Designing a nanobody against a plant basic secretory protein from Agaricomycetes

The target, a plant basic secretory protein from Agaricomycetes: MNVQNVLLVLRPMPGVAYTTGSRTHKEIHFSVNHIQKSAARAKAEILGVLTHEMVHCFQYNAKGTCPGGLIEGIADWVRLNSGLAPPLWKRGKGNKWDGGYDTTAFFLAWIEEQCGKGTIYQLNAAMNDRPYLESLFQDLTGSSVHELWRLYKLDAASETS

The starting nanobody, numbered sequentially along its chain: EVQLQASGGGLVQAGGSLRLSCAASRSLEDFKILGWYRQAPGKQRELVASINLISVTNYPDSVKGRFAISRDNAENTVYLQMNSLKPEDTAVYYCNTRDNLGREFWGQGTQVTVSS

Predicted starting complex, target first:
């Protein structure tokens, strides 16, 4: 990784935030409109969104072949694991393991708990300059991603009853 | 430091059974994947069974239905039950663990010899 600079740009814009730039010079653009809407939770929301966007500055993407939902899910997993999740995030939501964001983040958190600490770090590391292979989940956990998702959804469903 | 002590090998007639054991020096819950590999002379080492922290197992077709991996977390021991043994199963068998940092640890091998 060769990131030399990260610039934070606070401006009026739609949405929440995004990350852009070159390999060496990254920019995080953050909506001041979103900060205003967050009012009573502004500090927690700013830290959570920045945590998510900072992951994008450094995370590997398997030479552009990583599923987008996994990219966003890893960023939100770091946010979740840092205690910075917004109050409306819930486990068990979503129909696809790579649906992204909180859907994927809670699934990855379950994998860390059930299949071992460090699994998500290893998943990201395996995508350094190598194409994404679905077999990565089998290699890292001993189970396919589809088996893991099935088991996670069963576990999550038992908690909502 | 991780020590793995494999045992239970020996000479057995075709169609017979053996149970291999691998005693670990640490809690099995420190490892993401526990496995058994074998290597016959002149061949590459190959996986014969694995089990993960949520007890999902994997076997190659050559041993599926005949071999069963299990673990006893209280005894820090991994087992390989080998049934319906064939002369082709003759090999040195190794236990292997993988931790949460991706580091692999190997036991010394135990010889299994299946006579016709």
């Amino acid at each position: 990784m060769n990131v030399q600079n990260v610039l934070l740009v606070l401006r009026p814009m739609p949405g929440v935030a995004y990350t852009t730039g070159s390999r060496t010079h990254k920019e995080i653009h953050f909506s001041v409109n979103h900060i205003q809407k967050s009012a009573a939770r502004a500090k927690a929301e700013i830290l959570g969104v920045l945590t998510h966007e900072m992951v994008h500055c450094f995370q590997y993407n398997a030479k552009g072949t990583c599923p987008g939902g996994l990219i966003e899910g890893i960023a939100d997993w770091v946010r979740l694991n840092s205690g910075l999740a917004p109050p409306l995030w819930k486990r068990g939501k979503g129909n696809k393991w790579d649906g992204g964001y909180d859907t994927t983040a809670f699934f990855l958190a379950w994998i860390e708990e059930q299949c071992g600490k460090g699994t998500i770090y290893q998943l990201n590391a395996a995508m350094n300059d190598r194409p994404y292979l679905e077999s990565l989940f089998q290699d890292l956990t001993g189970s396919s991603v589809h088996e893991l998702w099935r088991l996670y959804k069963l576990d999550a469903a038992s908690e909502t009853s | 430091e991780v020590q793995l002590q494999a045992s239970g090998g020996g000479l057995v007639q075709a169609g017979g059974s053996l149970r291999l054991s691998c005693a670990a020096s640490r809690s099995l819950e420190d490892f993401k994947i526990l496995g058994w590999y074998r290597q016959a002379p002149g061949k590459q080492r190959e996986l014969v069974a694995s089990i993960n922290l949520i007890s999902v197992t994997n076997y190659p077709d050559s041993v599926k239905g005949r071999f069963a991996i299990s673990r006893d977390n209280a005894e820090n021991t991994v087992y390989l039950q080998m049934n319906s043994l064939k002369p082709e199963d003759t090999a040195v068998y190794y236990c292997n663990t993988r931790d949460n940092l991706g580091r692999e640890f190997w036991g010394q091998g135990t010889q299994v010899t299946v006579s016709s």

Every structure and outcome here is a computed view of the interface, and none is a laboratory measurement.

Q: Is the candidate with L53Y, in the binder's CDR2 loop, predicted to improve on the starting design?

A: No, it is a step backward. Tyrosine puts an aromatic ring and a hydroxyl in place of a branched hydrocarbon. Neither design settles into a reliable position on the target, so no contact explains the difference.

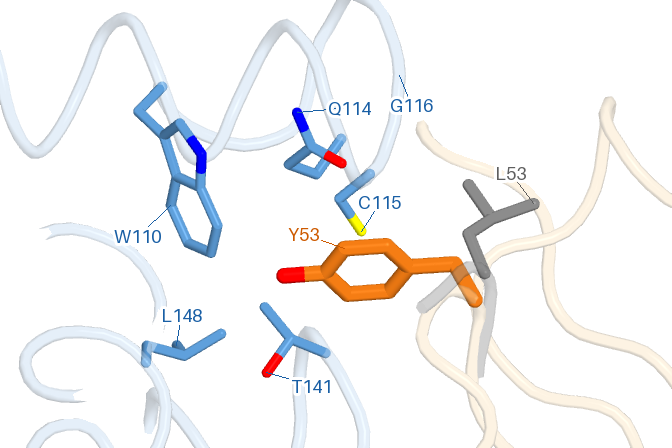
L53Y beside target W110, Q114 and C115, with the old side chain gray, the new one orange and target residues blue. Throughout, dashed lines are the polar contacts of just the one model drawn; some don't hold up in repeat predictions, and the text doesn't count them.

Q: Does I33L, in CDR1, affect how the binder is predicted to bind?

A: It seems to: modelled binding weakens. Leucine is as large and greasy as isoleucine but branches farther from the backbone. The placement is uncertain with either residue, leaving the cause open.

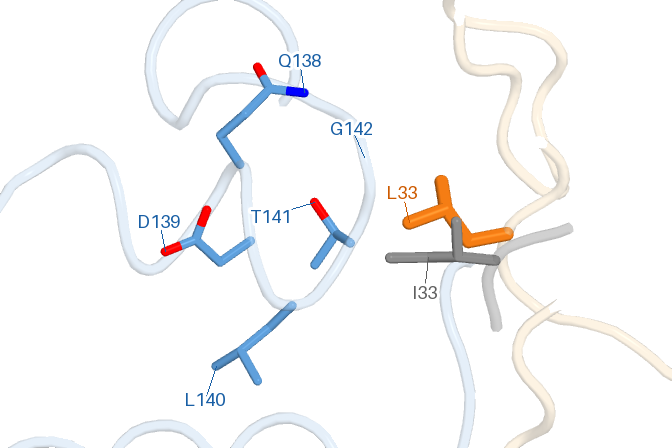
I33L with target L140, T141 and G142.

Q: What is the predicted effect of K32V, also in CDR1, on complex formation?

A: The complex is disfavoured. A long, positively charged side chain becomes short and nonpolar, but there is no dependable interface to inspect before or after.

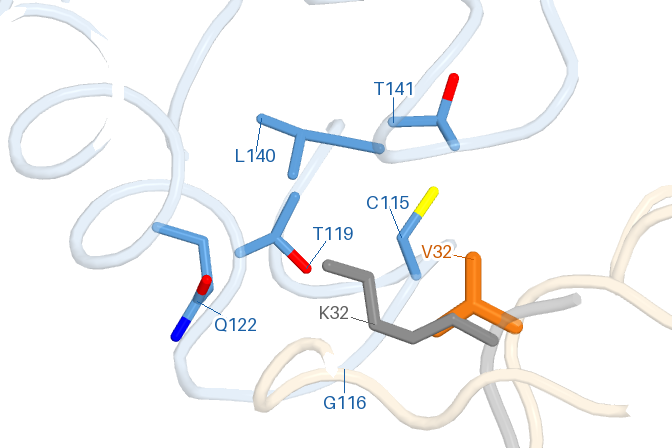
K32V with target T119, Q122 and L140.

Q: Suppose G102L is introduced in CDR3. Is binding predicted to drop?

A: No, it is predicted to rise sharply. The binder now takes up a credible position, with its L102 resting against target Q122 and L140, both in helices. Glycine has no side chain to offer, so leucine probably supplies a missing hydrophobic anchor. This becomes the best design so far.

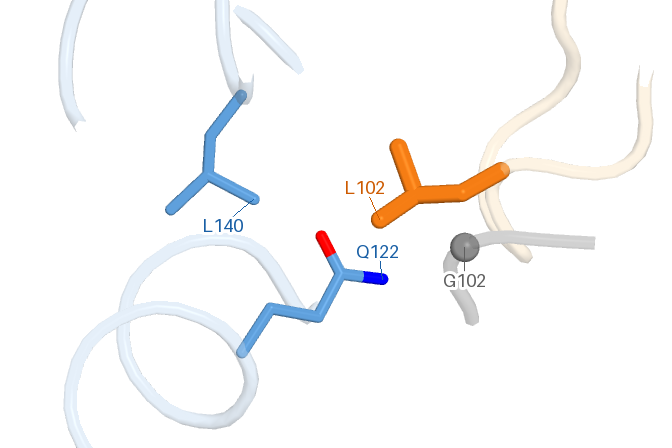
G102L with target Q122 and L140.

Q: Does adding N58T, in CDR2, improve predicted binding?

A: Yes. Binder N58 hydrogen-bonds to the backbone of target G142. Threonine keeps that bond and adds one to target Q138, suggesting that its hydroxyl is well placed for this polar spot. Elsewhere, binder N100 gains a hydrogen bond to the backbone of target K117. N58T is carried forward with G102L.

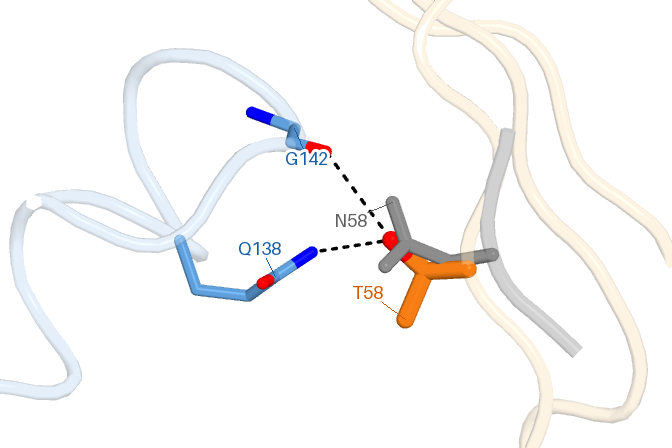
N58T with target Q138 and G142.

Q: Is N100G, in CDR3, expected to improve on the best design so far?

A: No, it is a setback. The binder's backbone at position 100 still hydrogen-bonds to target Q122, but the bond to the backbone of target K117 leaves with the asparagine side chain. Glycine may also make the loop more flexible and costlier to hold in place.

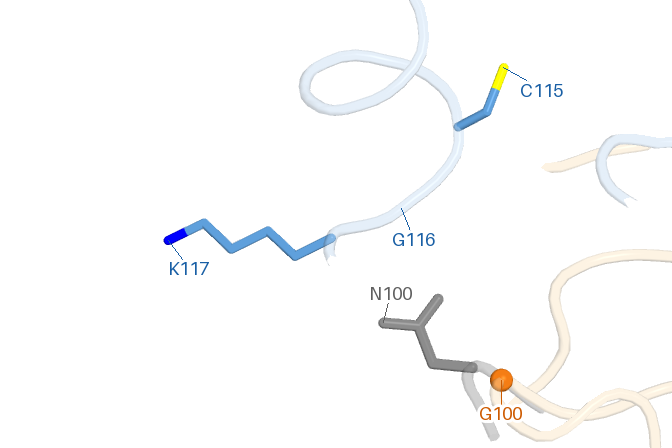
N100G with target C115, G116 and K117.

Q: Does I33F, in CDR1, alter modelled binding?

A: It appears to: binding weakens greatly. Binder I33 lies against target T141 and G142, and with phenylalanine the model can no longer place the binder reliably. A target glycine lets a partner come close to its backbone, which may leave too little room for a ring.

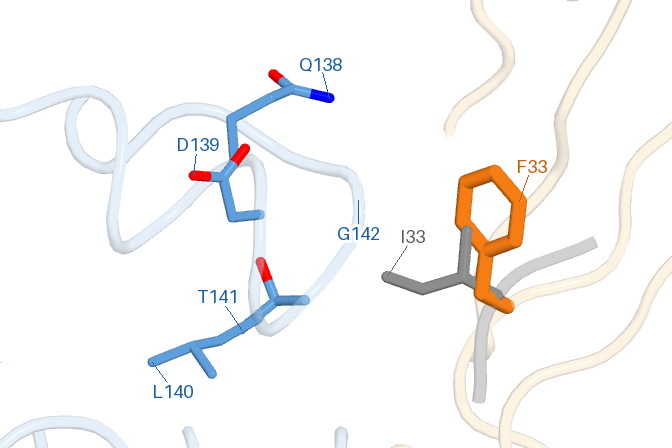
I33F with target L140, T141 and G142.

Q: How is V56L, in CDR2, predicted to affect complex formation?

A: It is predicted to hinder it. Binder V56 nestles against target S143 and E147, and leucine keeps both contacts while also reaching target L151. The added contact does not explain the decline, though the larger side chain may fit less comfortably.

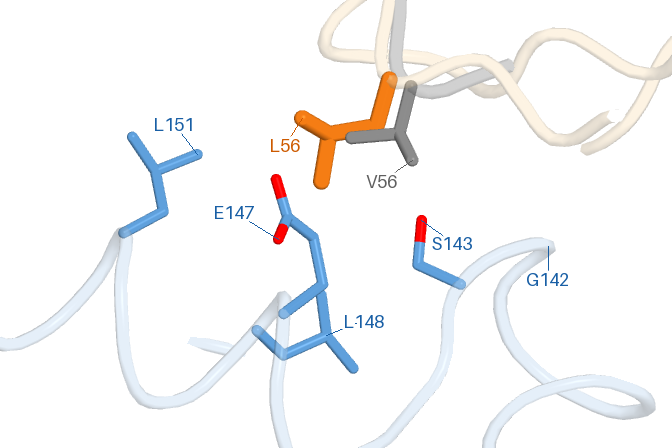
V56L with target S143, E147 and L151.

Q: With N100W in CDR3, is binding expected to fall?

A: Yes, steeply. Binder N100 hydrogen-bonds to the backbone of target K117 and, through its own backbone, to target Q122. Tryptophan leaves no trustworthy bound arrangement. Together with the glycine candidate, this suggests that a modest polar side chain suits the site better than none or a bulky one.

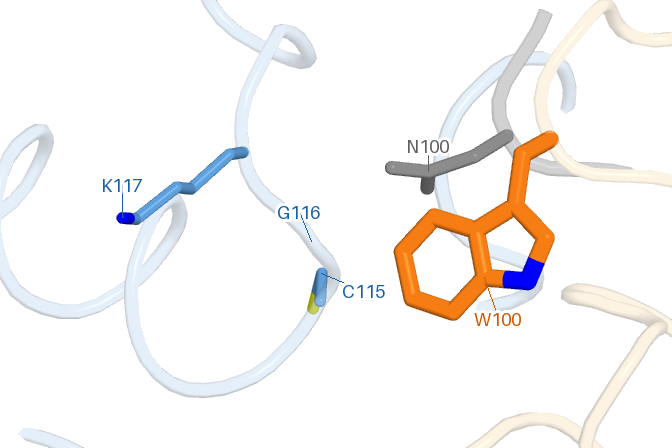
N100W with target C115, G116 and K117.

Q: Does K32Q, in CDR1, strengthen predicted binding?

A: No, it makes it much worse. Binder K32 hydrogen-bonds to target T119 and Q122 and to the backbone of target L140, whereas the glutamine candidate has no clear placement. Glutamine can donate hydrogen bonds but is shorter and neutral. Valine also fares worse here, so reach, positive charge or both probably matter.

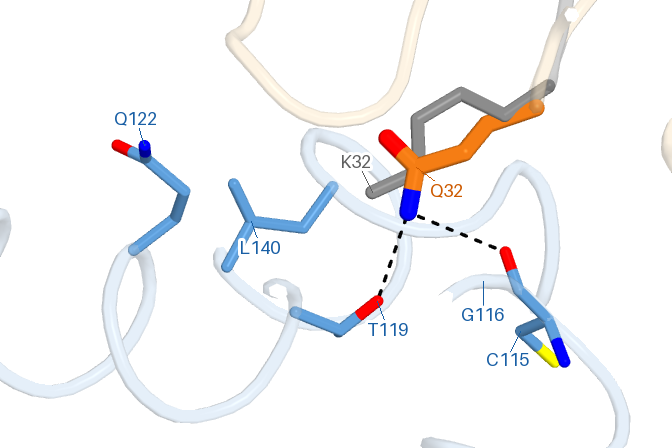
K32Q with target T119, Q122 and L140.

Q: Would R98Q, in CDR3, be a predicted advance on the best design so far?

A: No, it is a large step backward. Binder R98 hydrogen-bonds to the backbone of target D139, and with glutamine the whole docking becomes uncertain. Arginine's long, charged side chain is a good donor to backbone oxygens, and glutamine may be unable to stand in for it.

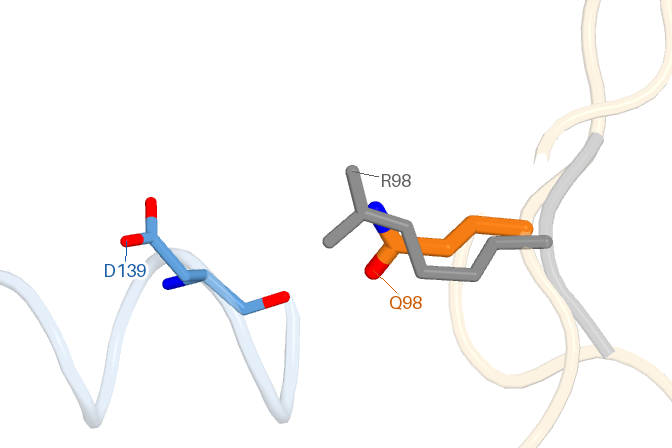
R98Q with target D139.

Q: Does V56R, in CDR2, make a difference to computed binding?

A: It seems to: binding is far weaker. Valine sits against target S143 and E147, and although arginine could in principle pair with that glutamate, no convincing complex emerges. As with leucine, extra size may be the trouble, and nearby target R150 could also repel a positive charge.

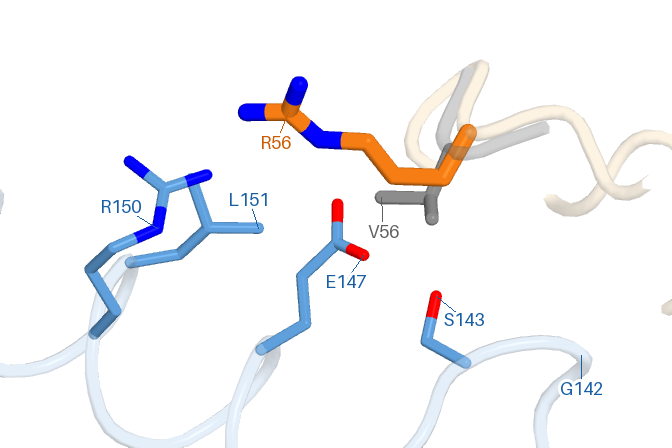
V56R with target S143, E147 and R150.

Q: What does the model predict for complex formation with I33H in CDR1?

A: The complex is strongly disfavoured. Isoleucine's fit against target T141 and G142 gives way to an unresolved placement. Histidine is more polar than phenylalanine, yet both fail, which suggests that a flat ring suits this spot poorly.

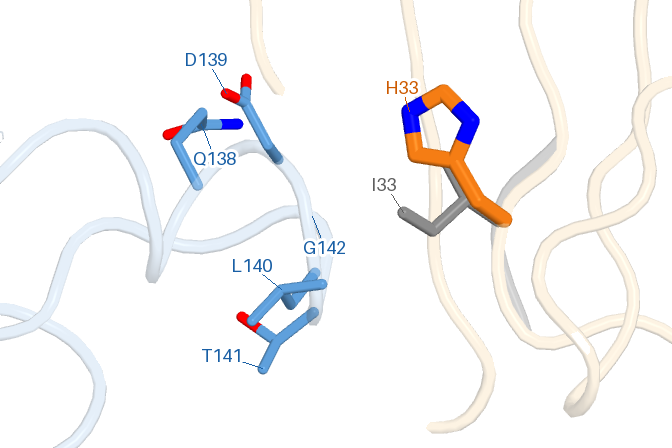
I33H, laid onto the earlier design's pose, with target T141 and G142.

Q: If V56I is made in CDR2, is binding predicted to drop?

A: Yes, it is. Isoleucine keeps valine's contacts with target S143 and E147 and adds target L151, but binder N52 loses its hydrogen bond to target S143. Even one extra carbon may nudge the loop out of position. Leucine, arginine and isoleucine are all larger than valine, and all do worse.

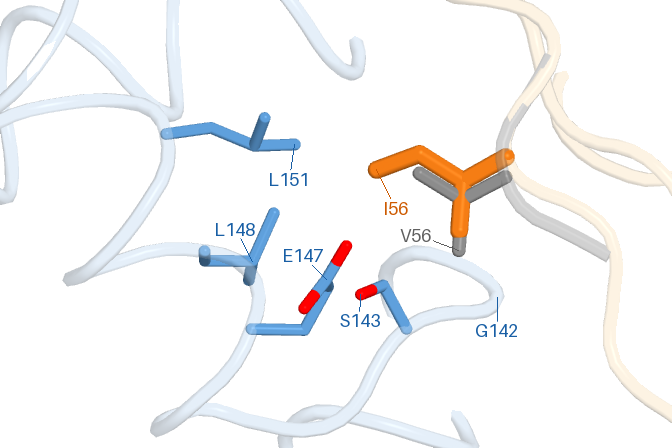
V56I with target S143, E147 and L151.

Q: Does I33N, in CDR1, help predicted binding?

A: No, it hurts badly. With asparagine replacing the isoleucine that covers target T141 and G142, the binder has no dependable position. Asparagine is not bulky, so size alone cannot account for this site. Since leucine also falls short, albeit in the starting design, isoleucine's shape probably counts along with its hydrophobicity.

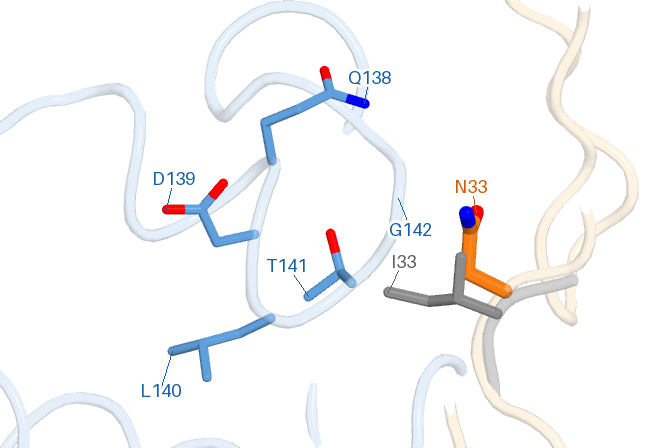
I33N with target L140, T141 and G142.

Q: Is K32R, in CDR1, predicted to surpass the best design so far?

A: Yes, it is an improvement. Arginine retains lysine's hydrogen bonds to target T119, Q122 and the L140 backbone, adds one to the target K117 backbone, and lies against T119. Binder N100 gives up its own bond to K117, while binder I54 gains contact with target C115. Arginine probably helps by keeping the charge that valine and glutamine lack while offering more hydrogen-bond donors. K32R joins G102L and N58T in the best design so far.

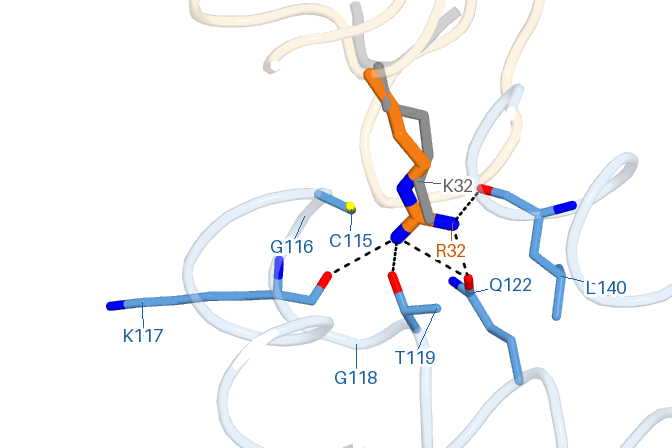
K32R with target K117, T119, Q122 and L140.

Q: Does S55D, in CDR2, influence predicted binding?

A: It appears to: binding weakens. Neither serine nor aspartate touches the target consistently, yet binder T58 loses its hydrogen bond to target Q138. The effect is probably indirect, perhaps a shift in the loop caused by the new negative charge.

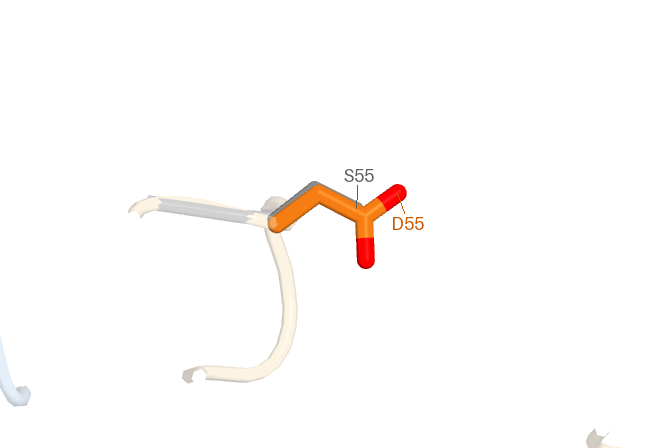
S55D, with no target residue close enough to be drawn.

Q: What is the predicted outcome of I54K, in CDR2, for complex formation?

A: The complex is heavily disfavoured. Binder I54 rests on target Q114 and C115 in a helix, and with lysine the model finds no reliable way to seat the binder. Swapping a hydrophobic side chain for a charged one likely spoils that packing.

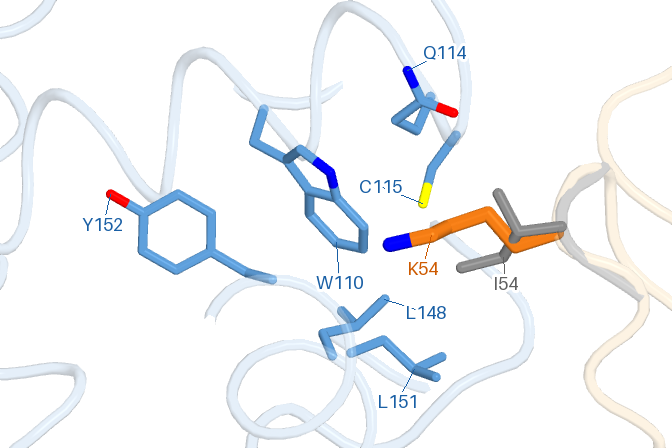
I54K, laid onto the earlier design's pose, with target W110, Q114 and C115.

The best design overall carries K32R, N58T and G102L. It is predicted to bind far better than the starting nanobody, with moderate confidence in the modelled interface.

Its sequence: EVQLQASGGGLVQAGGSLRLSCAASRSLEDFRILGWYRQAPGKQRELVASINLISVTTYPDSVKGRFAISRDNAENTVYLQMNSLKPEDTAVYYCNTRDNLLREFWGQGTQVTVSS

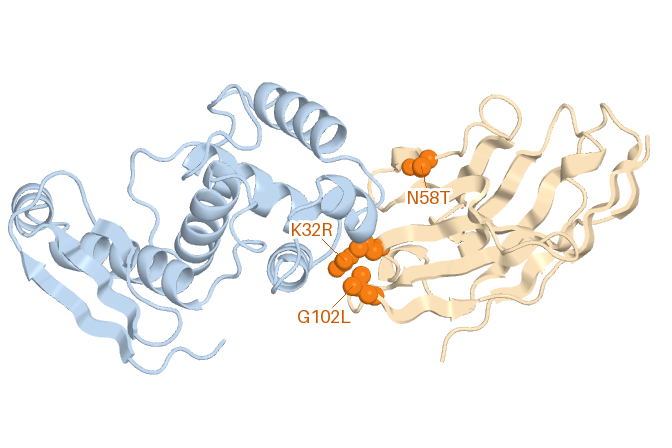
The whole final complex, with the target pale blue, the binder pale orange and the side chains that differ from the start as orange spheres.

For this target, the predictions favour a hydrophobic anchor beside a network of hydrogen bonds. Leucine at binder position 102, against target Q122 and L140, brings the largest predicted gain. Position 32 favours a long, positive donor, arginine above lysine, to link target T119, Q122 and the backbones of K117 and L140. Arginine is also preferred at 98, facing the target D139 backbone. Asparagine suits 100, where it finally rests on target G116 and bonds through its backbone to target Q122. Threonine suits 58, bonding to target Q138, and binder N52, never varied, bonds to target S143 and the T141 backbone.

Around these, the predictions favour closely fitted aliphatic side chains: isoleucine at binder position 33 on target T141 and G142, leucine at 53 and isoleucine at 54 by target C115, and valine at 56 on target S143 and E147. They argue against neutral residues at 32, glutamine at 98, rings or polar groups at 33, tyrosine at 53, lysine at 54, aspartate at 55, and glycine or tryptophan at 100. They also discourage enlarging position 56, where touching more of the target comes with weaker predicted binding.